# Side-chain substitutions in a minibinder against a Rothia XRE family regulator

The target was an XRE family transcriptional regulator from Rothia, possibly a single domain of it.

Target sequence: MSYKEQIARNVRAEMARQGLTQRELATVLNVSRQSVNSRLTCKVEFKVNELKLIADHLGIDVENLYKTSGAQVVAA

Starting minibinder sequence: MLAAELRRLRAVHARLRRERDPDRLANGLDRLQDGIRRLKRQARDAGDREIFERADRLQKRLEALIMRFFARISQ

This is the structural model for those sequences.
Amino acid sequence: MSYKEQIARNVRAEMARQGLTQRELATVLNVSRQSVNSRLTCKVEFKVNELKLIADHLGIDVENLYKTSGAQVVAA
Amino acid sequence: MLAAELRRLRAVHARLRRERDPDRLANGLDRLQDGIRRLKRQARDAGDREIFERADRLQKRLEALIMRFFARISQ
Repeated sequence: MSYKEQIARNVRAEMARQGLTQRELATVLNVSRQSVNSRLTCKVEFKVNELKLIADHLGIDVENLYKTSGAQVVAA
Repeated sequence: MLAAELRRLRAVHARLRRERDPDRLANGLDRLQDGIRRLKRQARDAGDREIFERADRLQKRLEALIMRFFARISQ
């Protein structure tokens, strides 16, 4: 699994866990929703500064976006 | 022209390994990533497989540096 895929998977897992929509993420990152979709579908990489913003917004350590698998996604 | 840009981006990568300011490092990593993406596109359009492969290897080194940066600021 590539760097880009691992990060995108982890970001999607945290969005699902916390109920964050792509529209809300676009607001957090100050980019278009299409730009968010491109990152989540692995067409381009998330920027380092974007990952910092995501982690700050979600109240998580940035390591959780890189190292932590989505194993904590609650089935409910 | 593509080879010279690759040499410039490699020099930027080497400099970022020594950057101590976390904000300058994060900004530099993002700029280097954009530069490598652009170089890979240019090499692909030119049919220059050698430059593309070397740029891709530099991208892997950049990803390793990004991971080390995240590990550092997470601790």

All structures and binding outcomes described here were computed, not measured.

## Design 1: Ile66Gly

Ile66Gly in the binder's third helix was predicted to disfavor binding. Isoleucine had packed against the target's Tyr3 and Val48, whereas the glycine variant could not be placed reliably. Removing the side chain probably emptied this contact and loosened the helix.

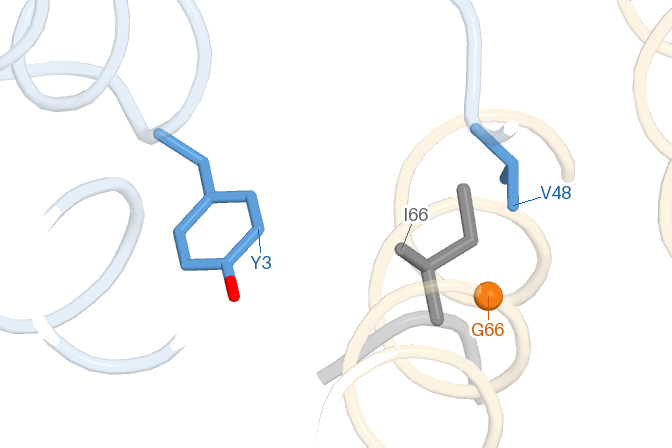
Ile66Gly near target Tyr3 and Val48, with the old side chain in gray, the new residue in orange and target residues in blue. Throughout, dashed lines are the polar contacts of just the one model drawn; the description keeps to bonds found in a majority of the models.

## Design 2: Met67Leu

Against the starting sequence, Met67Leu held the predicted advantage and became the working design. Methionine, in the third helix, had rested on target Tyr66. Leucine also reached target Tyr3, suggesting that its branched end fitted these aromatic rings better. Binder Arg37 additionally settled against target Val44.

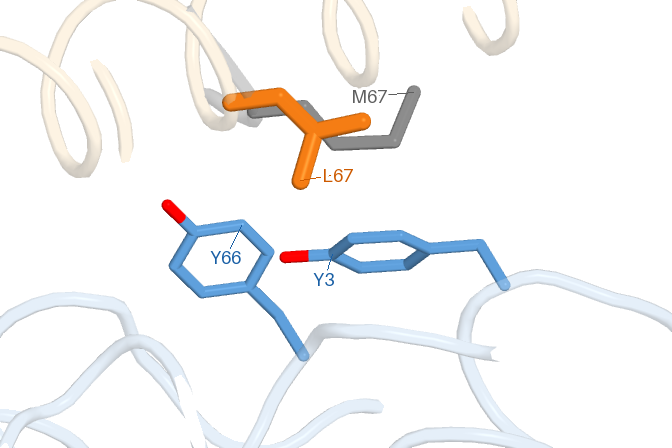
Met67Leu with target Tyr3 and Tyr66.

## Design 3: Arg37Ala

The predicted effect of Arg37Ala, in the second helix, was negative. Alanine was apparently too short to replace arginine's packing on target Val44, and binder Ile73 also left target Lys52. New hydrogen bonds, from binder Gln59 to target Glu45 and from the binder's Ala71 backbone to target Tyr66, did not compensate.

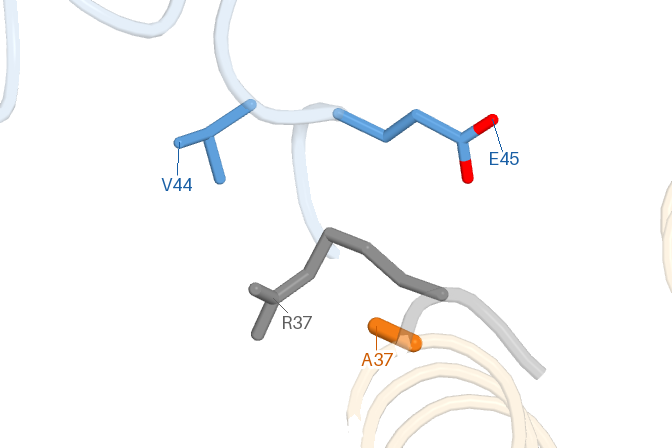
Arg37Ala with target Val44 and Glu45.

## Design 4: Glu63Gly

Glu63Gly was predicted to disfavor binding strongly. Glutamate had lain against target Tyr3 from the third helix, and without it no dependable complex emerged. Glycine offers no side chain to cover a ring and may also have destabilized the helix.

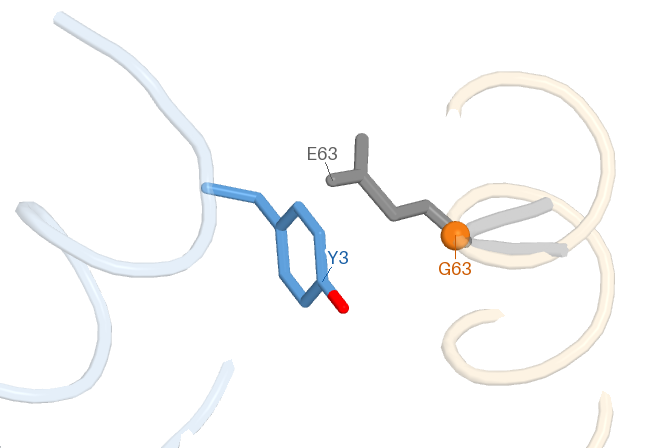
Glu63Gly with target Tyr3.

## Design 5: Ile73Phe

Ile73Phe lost to the working design in predicted binding. Isoleucine, late in the third helix, had packed on target Lys52, but phenylalanine found no lasting contact, perhaps because its rigid ring fitted poorly. Binder Arg37 meanwhile traded target Val44 for a salt bridge with target Glu45.

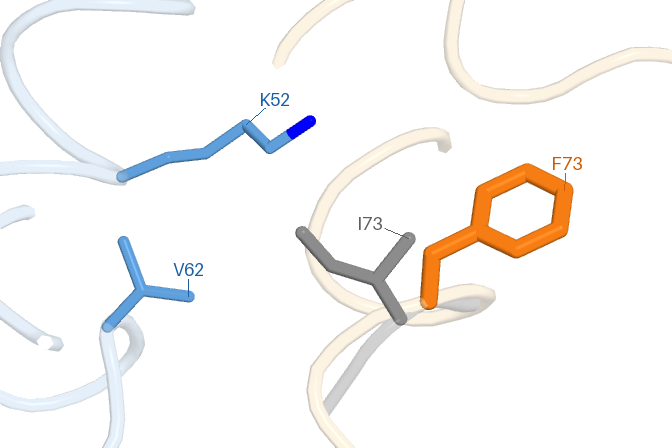
Ile73Phe with target Lys52 and Val62.

## Design 6: Gln59His

Gln59His had a positive effect on predicted binding and was carried forward. In the working design, this third-helix glutamine had only grazed Glu45 in a target loop. Histidine hydrogen-bonded to it, as now did binder Gln33. These bonds plausibly outweighed the new proximity of binder Glu63 to the same negative charge.

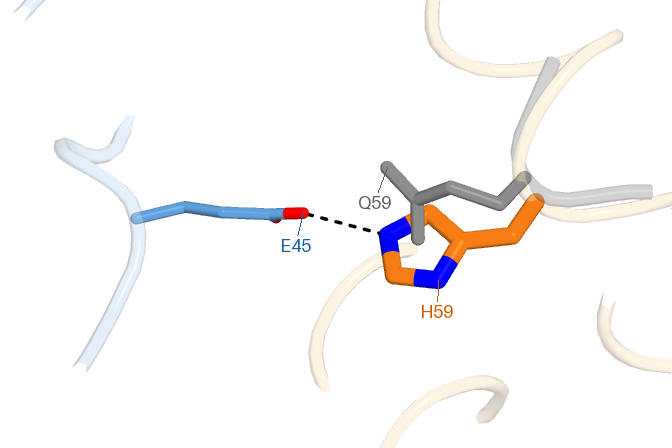
Gln59His with target Glu45.

## Design 7: Ala26Glu

Ala26Glu, in the second helix, weighed heavily against predicted binding. Alanine had made only glancing contact with target Val48, Asn49 and Lys52, yet glutamate left the binder without a reliable position. The site probably lacked room for a larger, charged group, despite the nearby lysine.

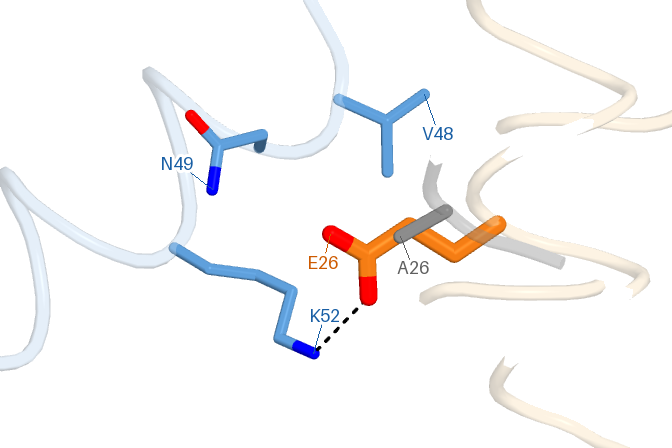
Ala26Glu with target Val48, Asn49 and Lys52.

## Design 8: Asp30Glu

Asp30Glu fell far behind the working design in predicted binding. From the second helix, aspartate had packed on target Lys47 and Val48 and hydrogen-bonded to the backbone of Val48 and Asn49, as well as to the Asn49 side chain. Glutamate gave no trustworthy complex. It kept the charge, so its extra methylene probably pushed the carboxylate out of register.

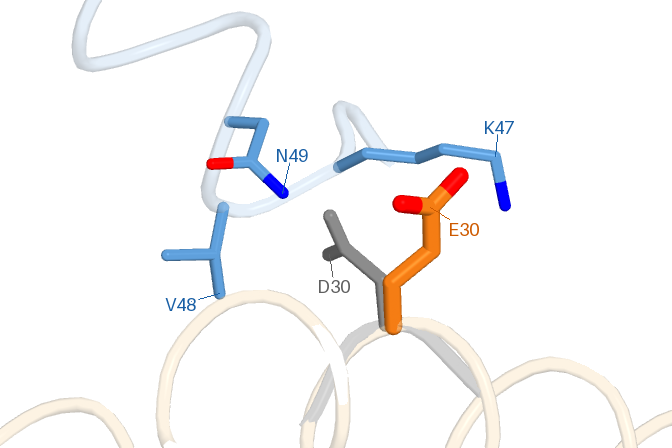
Asp30Glu, with the variant laid onto the earlier design's pose, beside target Lys47, Val48 and Asn49.

## Design 9: Glu63Ile

The predicted effect of Glu63Ile was strongly negative. Isoleucine removed the like charge near target Glu45, but the binder could no longer be placed with confidence. Together with the glycine result, this suggested that packing on target Tyr3 depended on glutamate's long, unbranched shape or its polar tip.

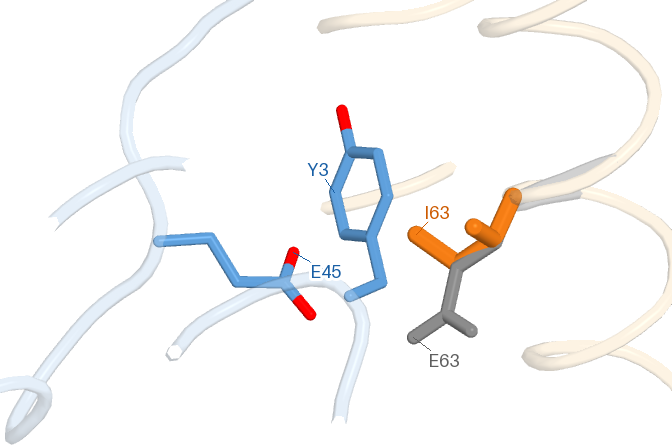
Glu63Ile, with the variant laid onto the earlier design's pose, beside target Tyr3 and Glu45.

## Design 10: Phe70Trp

Phe70Trp, in the third helix, was predicted to disfavor binding. Phenylalanine had packed on target Val48, Leu51, Val62 and Tyr66. Tryptophan kept these, reached Lys52, and hydrogen-bonded to Tyr3 and, through its backbone, to Tyr66. However, binder Leu67 lost target Tyr66, and binder Ser74 lost its hydrogen bond to target Asp61. The larger ring may have displaced its neighbors.

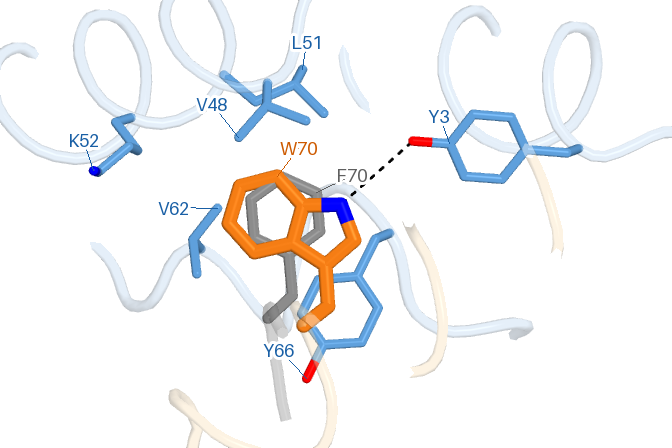
Phe70Trp with target Tyr3, Val48, Leu51, Lys52, Val62 and Tyr66.

## Design 11: Phe70Leu

Phe70Leu had the predicted advantage over the working design and replaced it. Leucine retained target Val62 and Tyr66 but gave up Val48 and Leu51, while the backbone of binder Gln75 gained a hydrogen bond to target Asp61. Considered alongside tryptophan, this suggested that a smaller hydrophobic group let the binder's end seat better.

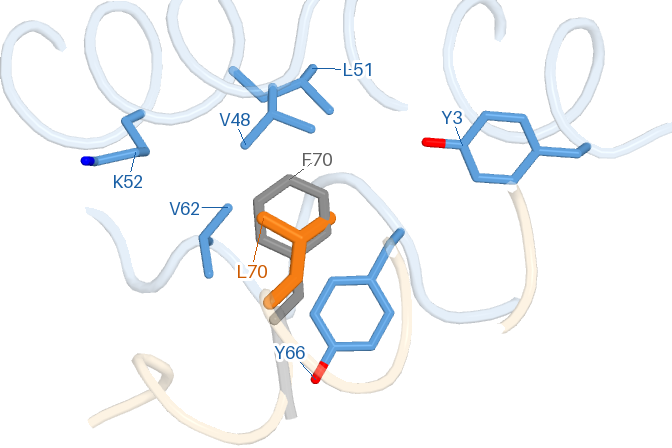
Phe70Leu with target Tyr3, Val48, Leu51, Lys52, Val62 and Tyr66.

## Design 12: Asp30Gln

Asp30Gln had a large negative effect on predicted binding. Aspartate's hydrogen bonds to target Val48 and Asn49 gave way to an uncertain binding arrangement. Glutamine is neutral and glutamate charged, but both are longer than aspartate, so length was the likely shared problem.

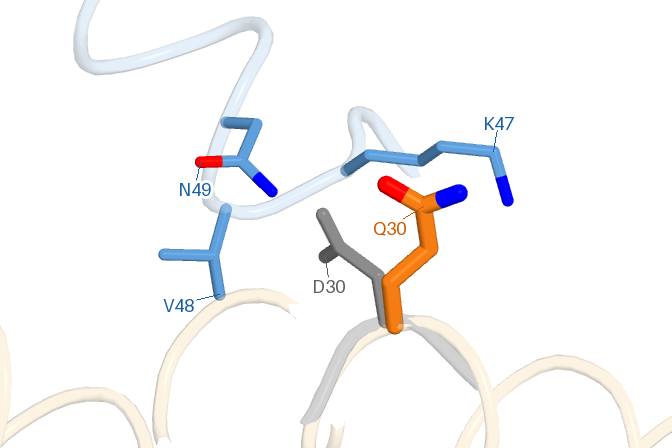
Asp30Gln, with the variant laid onto the earlier design's pose, beside target Lys47, Val48 and Asn49.

## Design 13: Asn27Ser

Asn27Ser, in the second helix, was computed to disfavor binding. Asparagine had hydrogen-bonded to target Asn49, which serine merely brushed. Although polar, serine was probably too short to span the gap.

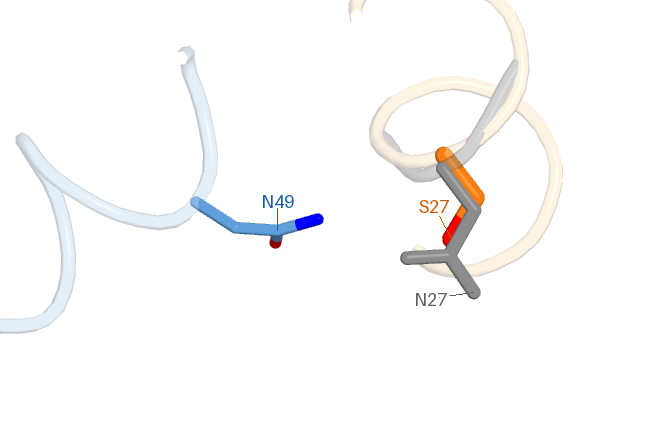
Asn27Ser with target Asn49.

## Design 14: Ile73Asn

Against Ile73Asn, the working design kept a wide predicted advantage. Asparagine lost the packing on target Lys52 and only skimmed target Val62, and binder Ser74 lost its bond to target Asp61. With phenylalanine also disfavored, the hydrocarbon stem of Lys52 seemed to suit a compact aliphatic partner.

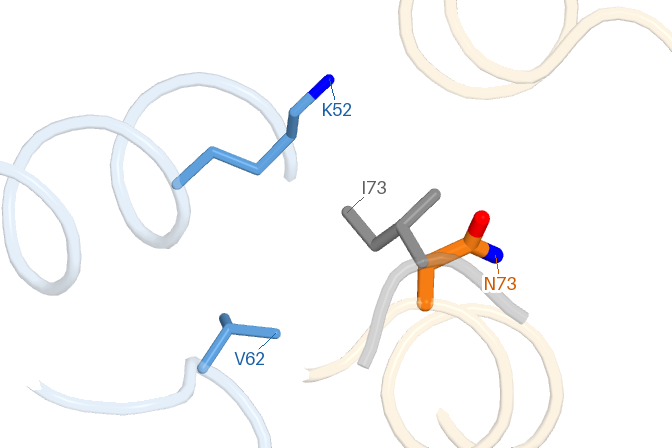
Ile73Asn with target Lys52 and Val62.

## Design 15: Leu67Pro

The modelled effect of Leu67Pro on binding was sharply negative. Proline kept target Tyr66 but lost Tyr3. Although binder Leu70 gained target Val48, binder Gln33 and His59 stopped packing on target Glu45, and binder Arg37 left target Val44. Proline cannot donate a backbone hydrogen bond, so a distorted helix could explain these distant losses.

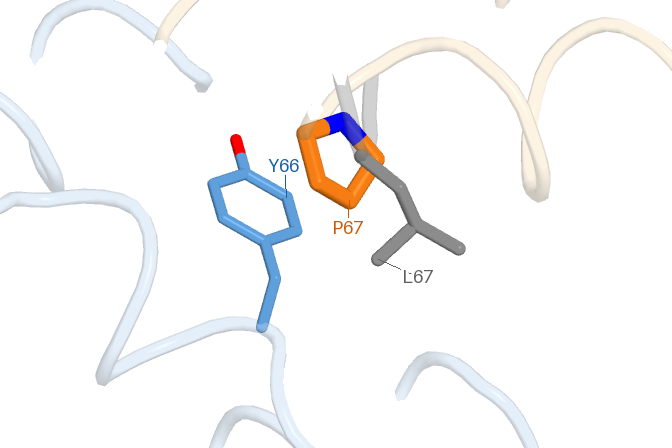
Leu67Pro, with the old binder laid onto the new pose, beside target Tyr66.

## Design 16: Ile66Gln

Ile66Gln had a roughly neutral influence on predicted binding and was not kept. Isoleucine had by now packed only on target Val48, while glutamine also reached Tyr3. Binder Asp30 shifted its packing from target Val48 to Asn49, and binder Phe69 and Leu70 gained target Lys52 and Val48, respectively. Given the glycine result, this position apparently needed side-chain bulk more than strict hydrophobicity.

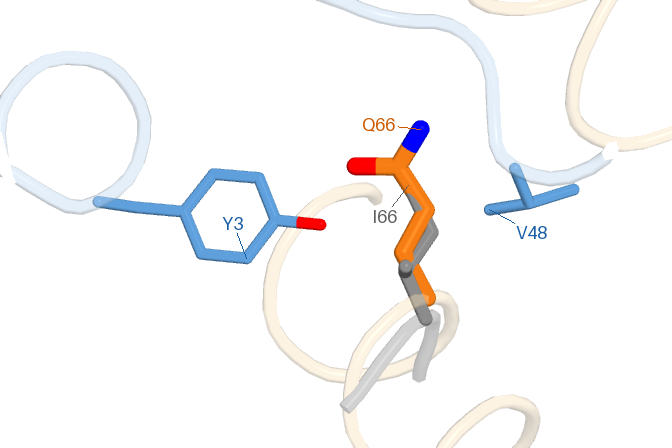
Ile66Gln with target Tyr3 and Val48.

## What the target wants from a binder

The best design was Design 11, which combined Gln59His, Met67Leu and Phe70Leu. It was predicted to bind far better than the starting sequence, with a confidently modelled interface.

Final sequence: MLAAELRRLRAVHARLRRERDPDRLANGLDRLQDGIRRLKRQARDAGDREIFERADRLHKRLEALILRFLARISQ

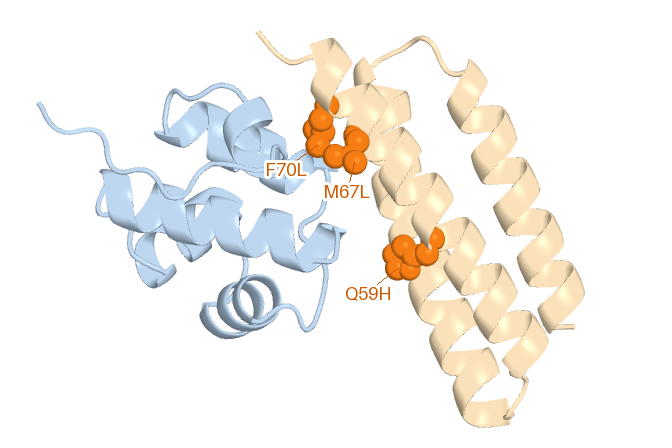
The final complex, with the target in pale blue, the binder in pale orange and the side chains that differ from the start as orange spheres.

On the binder's second helix, the predictions favored a close polar fit: Asp30 against the backbone of target Val48 and Asn49, Asn27 reaching target Asn49, and a small Ala26 alongside. They also favored the long Arg37 over target Val44. Binder Leu29 and Phe69 on target Val48, and the salt bridge from binder Asp34 to target Lys47, were present but never tested by substitution.

On the third helix, the predictions favored histidine at 59 to hydrogen-bond with target Glu45 and glutamate at 63 against target Tyr3. Position 66 accepted isoleucine or glutamine over target Val48. Medium-sized aliphatic residues suited the rest: Leu67 on target Tyr3 and Tyr66, Leu70 on target Val62 and Tyr66, and Ile73 on target Lys52. Beyond the helix, binder Ser74 and Gln75 hydrogen-bonded to target Asp61.

The predictions argued against longer side chains at binder positions 26 and 30, shorter ones at 27 and 37, aromatic rings at 70 and 73, asparagine at 73, isoleucine at 63, and glycine or proline in the contact face of the third helix. Additional contacts were not enough on their own, since the favored residue at 70 was the one that touched less of the target.